The target was a glutaredoxin family protein from Chloroflexota.

Target sequence: MAQDHLVSGEASLTAMQVFVYSKPDCHLCDELKAELAVLQAEVDFTWVERNILEDPALYERFRYLIPVLEIPNGPLLYPPHDRGQLREALLAAQESGNTR

Starting nanobody, numbered sequentially along the chain: EVQLVESGGGLVQAGGSLRLFCAASGFTGSIDFAAWLRQAPGKRREWVAYIISDGITNYADSVRDRFTISRDNAKNTVSLQMNSLKPEDTAIYFCAALEGDDFHHYGDPDSYDHWGQGTQVTVSS

Co-folded model of the target and the binder:
């Protein structure tokens, strides 16, 4: 898997990295990213965007479901995306990933 | 030629239940993505629920925990079980489906390739 995307802000050894599955010209994808940017003020995470048109396996898996948010060690989240549900899922995954 | 035909609408008292059916024909394969939308008098058409061939489902907040979308691939039908009905659920309910490769807006009526005629659901108080 290529890791060529610039992530938002500074890299953190403890910051959780999530994945946004999307494509160009996707208004719902833009809305999810805007919500994630707001939530970064509350939860310490970054995201990497994956364009499903560039990977046939991702396309077949997600073509009807974008935008999809993948939280490592947590759920795959499908539309509709609600800020409260996103926040809860991110906080839960952050707690599960912490050794403290 | 793809056709979607809704049935199961009717008049029911608040707190009651109805089951809607959508029979599909004319697809070259199975329905990969299907949804129910509804339009109340004087309002815009709104998304209610979707189901994908993989069994993934999701619901509008106003109906979550009361409505259940399901499908029968052998009969090429999609259904919507509606429980604990409220007067606010009164609407024409439409079945919609995608046949094309690109769909990204489950809540946008213009995103769907095929529509049924609609079936009226009326919930009396």
């Amino acid at each position: 898997m290529a890791q060529d995307h610039l992530v938002s802000g500074e890299a953190s050894l403890t910051a959780m990295q999530v994945f946004v599955y999307s494509k160009p010209d996707c208004h719902l994808c833009d809305e999810l990213k805007a919500e994630l940017a707001v939530l970064q003020a509350e939860v310490d995470f970054t995201w990497v965007e994956r364009n499903i048109l560039e990977d046939p396996a991702l396309y077949e898996r997600f073509r009807y479901l974008i935008p999809v948010l993948e939280i490592p060690n947590g759920p795959l989240l499908y539309p509709p995306h609600d800020r409260g549900q996103l926040r809860e899922a991110l906080l839960a995954a952050q707690e599960s990933g912490n050794t403290r | 030629e793809v056709q979607l035909v809704e049935s199961g609408g009717g008049l029911v008292q608040a707190g009651g239940s109805l089951r809607l059916f959508c029979a599909a024909s004319g697809f070259t394969g199975s329905i990969d993505f299907a949804a129910w939308l509804r339009q109340a008098p004087g309002k815009r058409r709104e998304w209610v629920a979707y189901i994908i061939s993989d069994g993934i489902t999701n619901y509008a907040d106003s109906v979550r925990d009361r409505f259940t979308i399901s499908r029968d691939n052998a009969k090429n039908t999609v259904s919507l079980q509606m429980n604990s009905l409220k007067p606010e659920d009164t609407a024409i309910y439409f079945c919609a489906a995608l046949e094309g490769d690109d769909f990204h807006h489950y809540g946008d009526p213009d995103s769907y390739d095929h529509w049924g005629q609609g079936t009226q659901v009326t919930v009396s108080s």

All structures and changes in binding described here were predicted by computation, and none was confirmed by measurement.

In predicted binding, the Y50F mutant was impaired relative to the starting design, which remained the baseline. Y50, in the binder's CDR2, had rested against target L65 and P79 and formed a hydrogen bond to the backbone of P79. The mutant could not be placed reliably on the target. Since phenylalanine keeps the ring and lacks only the hydroxyl, the loss of that hydrogen bond was the likely cause.

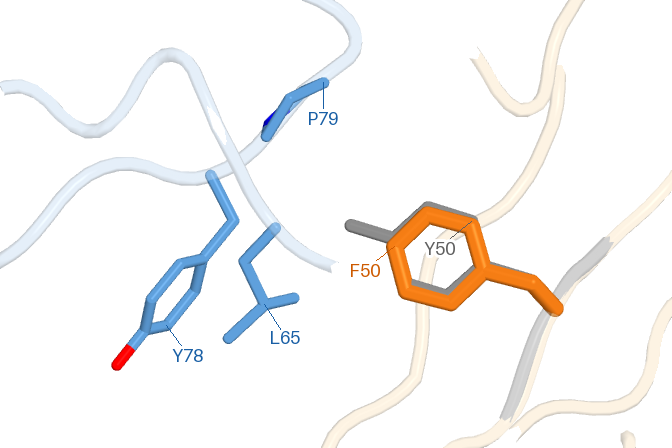
Y50F laid onto the baseline pose near target L65, Y78 and P79, with the old side chain in gray, the new one in orange and target residues in blue. In every panel, a dashed line is a polar contact in that particular model; the text follows the consensus of the predictions, so the two can differ.

The predicted effect of D102H+H105Y on affinity was beneficial, and this CDR3 mutant became the baseline. Binder D102 had only grazed target Y59, and its replacement made no lasting contact, while Y105 lay against target L28 as the histidine had. The new interactions arose nearby: binder D101 gained a hydrogen bond to target Y59, and binder F103 settled against target K23 and I66, although binder I56 lost touch with target L65. The pair may have helped the loop seat itself, but neither substitution was tested alone.

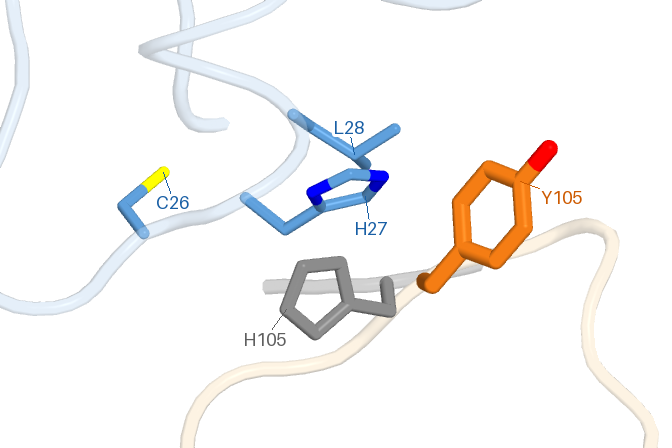
H105Y beside target C26, H27 and L28.

Between the baseline and the A34V mutant, neither was predicted to be the better binder, so the alanine was kept. This CDR1 position had no persistent contact with the target before or after the substitution, which probably explains why a little more hydrocarbon made no clear difference.

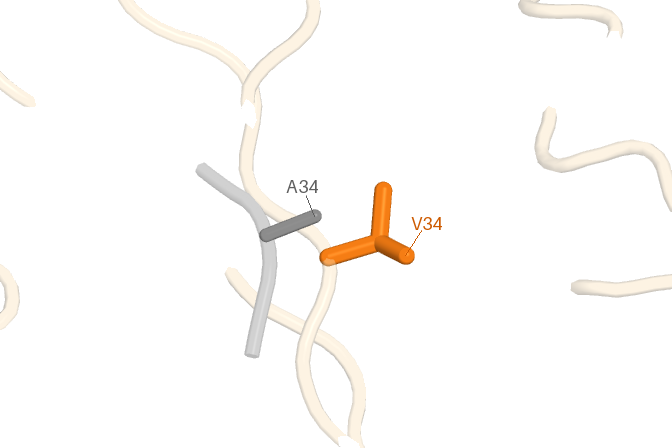
A34V in the binder, with no target residue close enough to be drawn.

With I56G+N58W+D101W+Y105D, predicted binding weakened greatly. In CDR2, I56 had leaned on target Y78, and N58 had hydrogen-bonded to the backbone of Y78 and P79. In CDR3, D101 had bonded to target Y59, and Y105 had covered target L28. No dependable model of the complex emerged. The substitutions stripped away a nonpolar side chain, replaced small polar groups with bulky indoles and put a charge where a ring had met leucine, and any of these could have been costly.

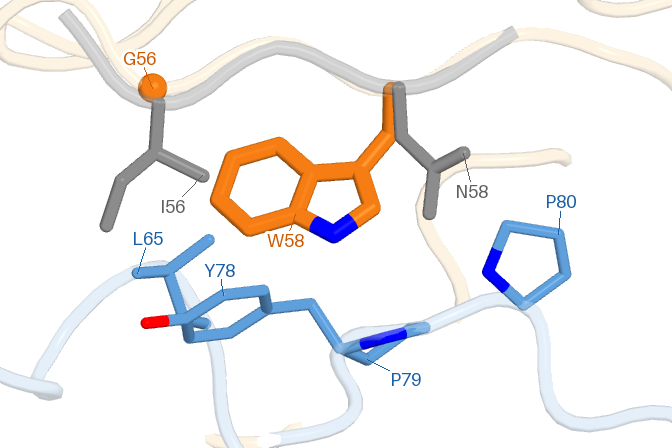
N58W and I56G laid onto the baseline pose, with target L65, Y78, P79 and P80.

F33A+I56N was a large loss for computed binding. Binder F33, in CDR1, had packed against target Y64, and binder I56 against target Y78, but the mutant's position on the target was uncertain. Alanine offers a tyrosine ring little surface, and asparagine is much more polar than isoleucine, so poorer packing at either site was a plausible cause.

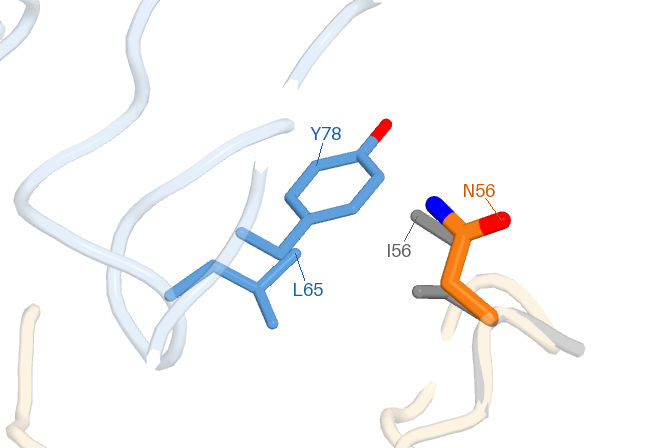
I56N superimposed on the baseline pose, near target L65 and Y78.

In terms of modelled binding, the F33D+Y105F mutant was severely impaired. The original rings had met target Y64 and L28, respectively, and their replacements could not be located with confidence. Y105F preserved an aromatic ring, whereas F33D introduced a carboxylate, which is costly to remove from water. Chemistry therefore cast more suspicion on F33D, though the two effects were not separated.

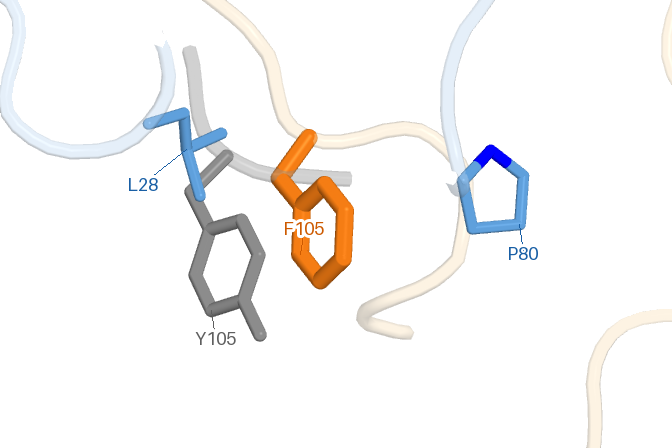
Y105F with target L28 and P80.

The expected effect of N58Q+G100L+F103Y+D113E on affinity was strongly detrimental, and no credible bound arrangement was found. In the baseline, binder N58 had bonded to the target backbone, the backbone of binder G100 had bonded to target Y64, and binder F103 had touched target K23, C26 and I66. Binder D113 had made no regular contact. A longer amide might have misplaced the bonds at position 58, while leucine might have denied CDR3 a conformation open to glycine.

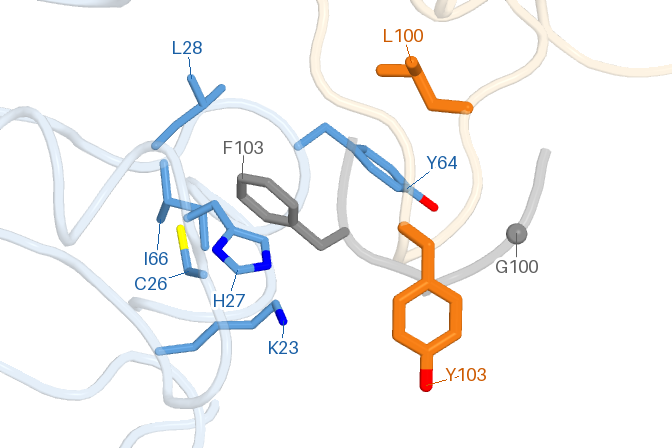
F103Y and G100L with target K23, C26, H27, L28, Y64 and I66.

Of the baseline and the D32S+N58D+G100E+D101E mutant, the better predicted binder was the baseline, by a wide margin. D32, in CDR1, had formed a salt bridge with target R63 and lain against Y64, and serine could not supply that charge. Aspartate at binder position 58 lacked the amide that donates hydrogen bonds to backbone carbonyls, and the glutamates altered the CDR3 residues bonded to target Y64 and Y59. Without a trustworthy structure of the complex, these remained possible explanations.

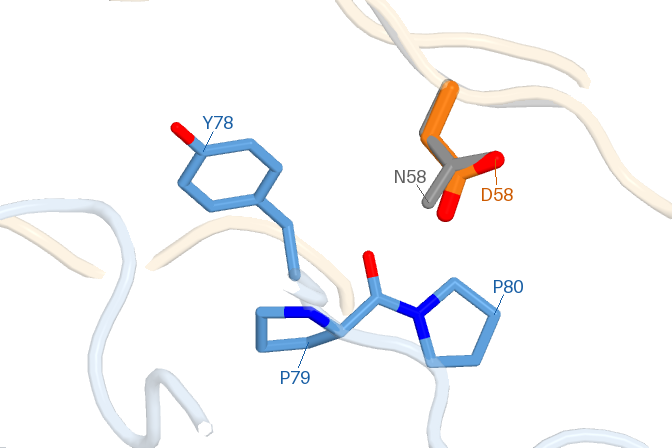
N58D laid onto the baseline pose beside target Y78, P79 and P80.

With F33A+A34V+N58G+E99N, binding was predicted to weaken, and the mutant's contacts were unresolved. A34V had been neutral alone, and E99 in CDR3 had merely brushed target Y64. The likelier causes were removal of the binder's F33 ring from Y64 and of its N58 amide from the backbone of target Y78 and P79.

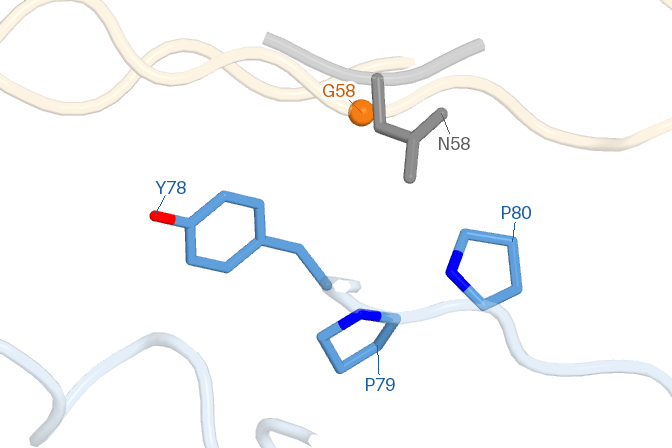
N58G near target Y78, P79 and P80.

I52T was a gain for predicted binding and was carried into the baseline. Both isoleucine and threonine at this CDR2 position sat against target L65, so the local contact did not explain the result. Threonine retains a branched shape while being smaller and more polar, which may have suited the site. In the new baseline, binder F103 lay among target K23, I52, L53, Y59, R63 and I66.

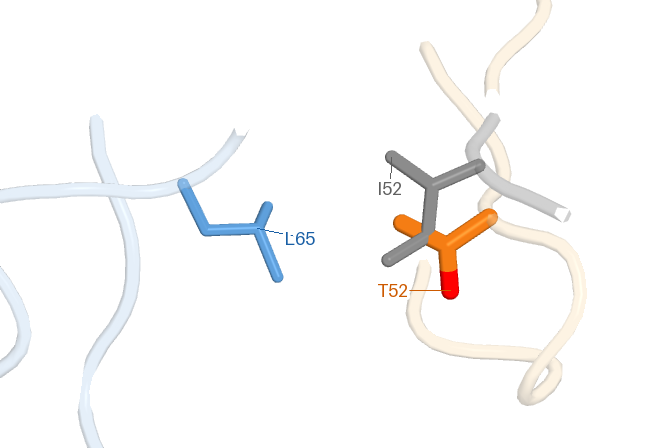
Binder I52T next to target L65.

As to computed binding, the L98F+G100Y+F103Y+Y105M mutant was impaired. Within CDR3, F98 still met target Y64 as leucine had, but Y100 only skimmed that residue and lacked the backbone hydrogen bond made by glycine. Binder Y103 touched just K23 and C26 of the target, giving up most of the phenylalanine's surroundings, and binder M105 kept target L28 but lost C26. The added hydroxyl at position 103 may have fitted poorly among nonpolar groups, or the loss of glycine may have shifted the loop.

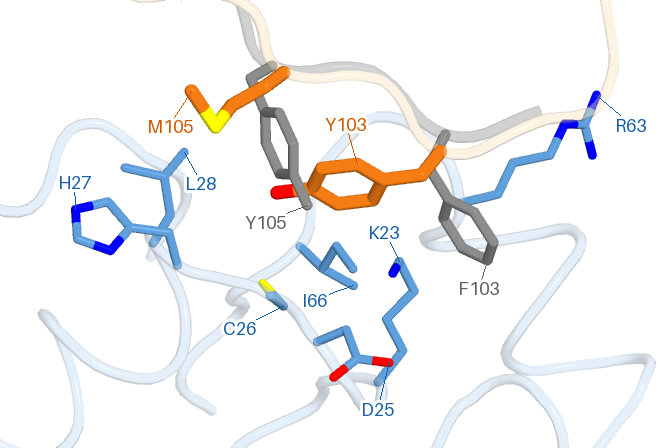
F103Y and Y105M with target K23, D25, C26, H27, L28, R63 and I66.

The modelled effect of F33V+Y59W+L98M+F103M on affinity was highly detrimental. Binder F33 and L98 had both pressed on target Y64, F103 had occupied the patch around target L53 and I66, and the binder's own Y59, in CDR2, had made only glancing contact with target P80. The mutant had no well-defined placement. Giving up the flat aromatic surfaces at positions 33 and 103 could have loosened the packing, although no single substitution could be blamed.

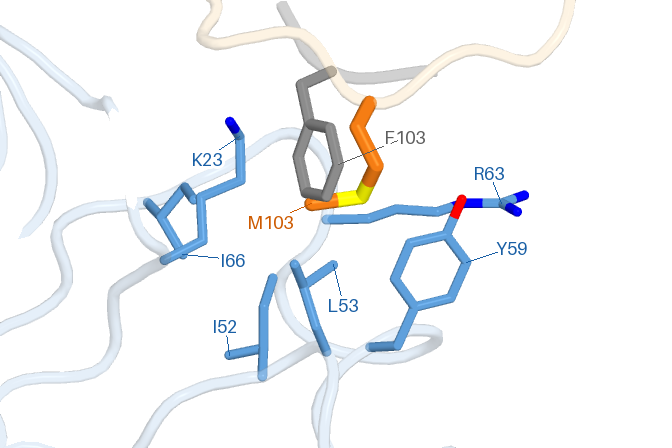
F103M with target K23, I52, L53, Y59, R63 and I66.

Between the baseline and the S53I+T57S+E99D+G107D mutant, the better predicted binder was the mutant by far, and it became the baseline. Positions 53 and 57 in CDR2 made no sustained contact in either design, and position 99 in CDR3 stayed at the fringe of target Y64. Binder D107, however, formed a hydrogen bond to target H27, where glycine had had no steady partner. Backbone hydrogen bonds also appeared, linking binder G100 and H104 to target R63 and binder H102 to target Y59. A carboxylate pairs well with histidine and may have helped anchor CDR3, but the credit belonged to the substitutions as a group.

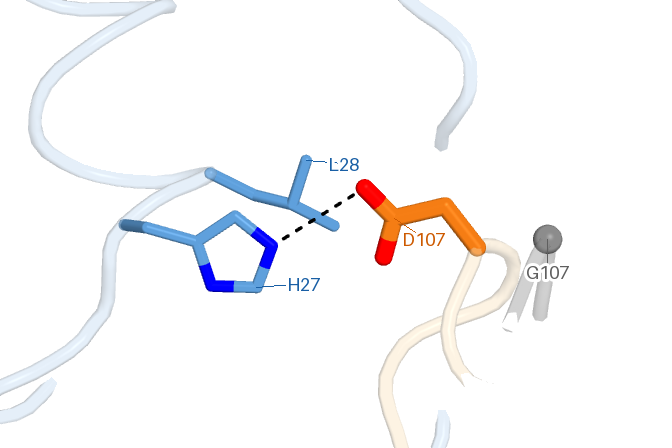
G107D beside target H27 and L28.

With F33M, modelled binding weakened. Methionine still lay against target Y64, but binder G100 lost its backbone bond to that residue, and target Y59 lost both its packing with binder D101 and its backbone bond with H102. New contacts from binder D32 and T52 to Y64, and a salt bridge from D101 to target R63, apparently did not compensate. This isolated substitution suggested that the rigid ring supported the arrangement around Y64 better than a flexible chain, consistent with the losses in mutants carrying alanine, aspartate or valine there.

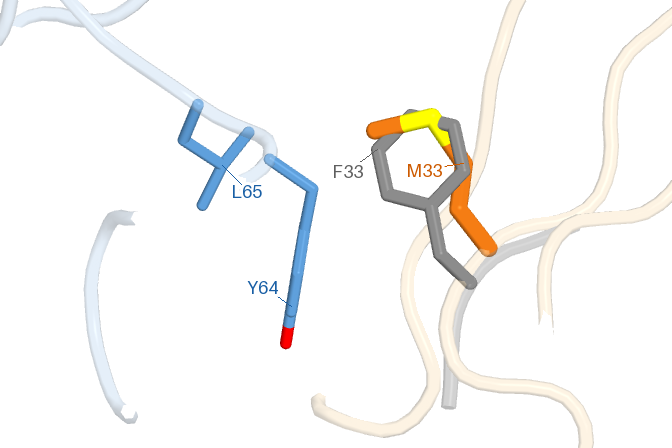
F33M with target Y64 and L65.

H102I+Y106F was a large loss for predicted binding. In CDR3, F106 retained the tyrosine's contacts with target L28, P79 and P80, while I102 packed against target Y59 in place of the earlier backbone hydrogen bond. Binder D101 lost its hold on Y59 and G100 its bond to target R63, although binder D32 gained contact with target Y64. The pattern suggested that the branched, nonpolar isoleucine had disturbed the loop, but a role for the missing hydroxyl at position 106 could not be excluded.

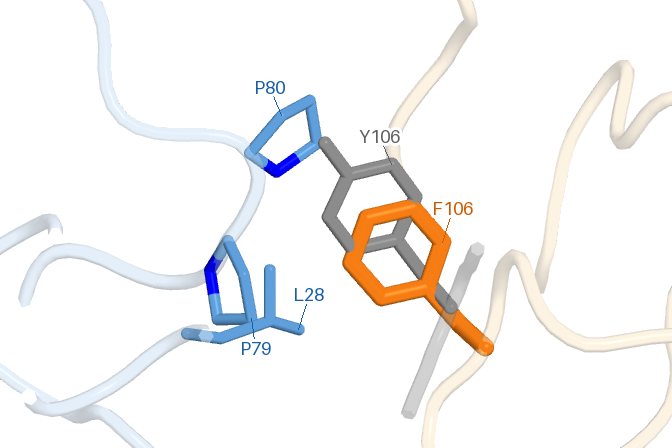
Y106F with target L28, P79 and P80.

In expected binding, the H104Y+Y106K mutant was impaired. Binder Y104 stayed against target Y64 but lacked the histidine's main-chain hydrogen bond with R63. Binder K106 reached only target P80, leaving L28 and P79. Binder I56 regained target L65, yet the bond from G100 to target R63 disappeared, as did the packing of D101 and the bond of H102 with target Y59. A slender, charged lysine was probably a poor match for the leucine and prolines, though either substitution could have unsettled CDR3.

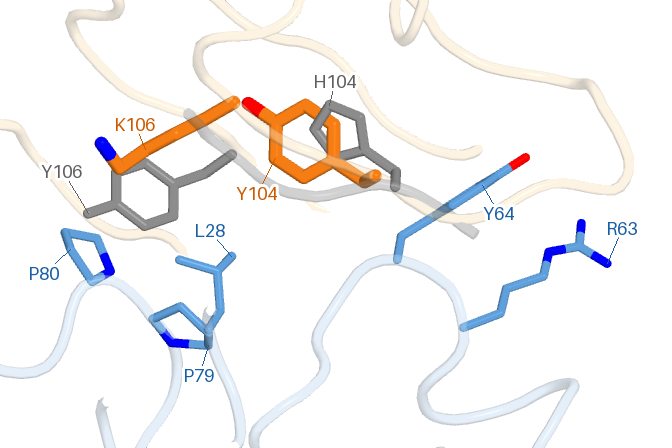
H104Y and Y106K with target L28, R63, Y64, P79 and P80.

The best design overall carried I52T+S53I+T57S+E99D+D102H+H105Y+G107D. It was predicted to bind far better than the starting nanobody, and its interface was modelled with confidence.

Final sequence: EVQLVESGGGLVQAGGSLRLFCAASGFTGSIDFAAWLRQAPGKRREWVAYITIDGISNYADSVRDRFTISRDNAKNTVSLQMNSLKPEDTAIYFCAALDGDHFHYYDDPDSYDHWGQGTQVTVSS

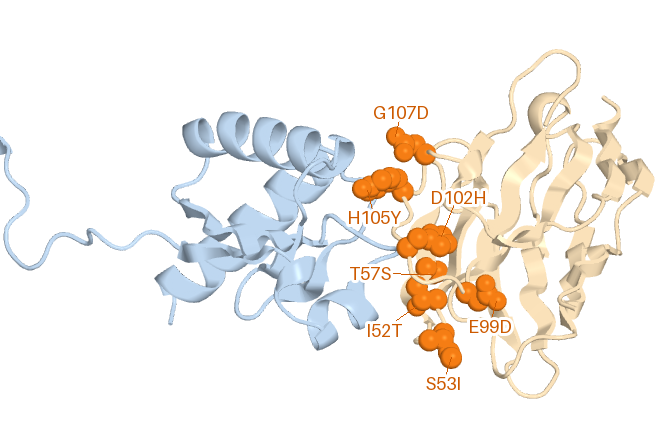
The whole final complex, with the target in pale blue, the binder in pale orange and the side chains that differ from the start as orange spheres.

The predictions favored a binder that combined aromatic packing with hydrogen bonds involving the main chain. Target Y64 was met by binder F33, L98 and H104, with phenylalanine preferred at position 33. The target's stretch from Y78 to P80 took nonpolar contacts from binder I56, Y106 and framework W47, and hydrogen bonds from the Y50 hydroxyl and the N58 amide. Beside target L65, threonine was favored over isoleucine at binder position 52.

In CDR3, the favored combination kept glycine at 100, placed D101 and H102 at target Y59, and set F103 in the patch around target I52, L53 and I66. Binder Y105 covered target C26, H27, L28 and I66 while bonding to K23, and D107 offered a carboxylate to target H27. These loop preferences were less certain individually, because they came from combined substitutions. The predictions argued most directly against losing the F33 ring or the Y50 hydroxyl, and more tentatively against replacing N58, adding bulk at G100, or changing residues 101 to 106 in ways that disturbed the loop's hydrogen bonds to target Y59, R63 and Y64.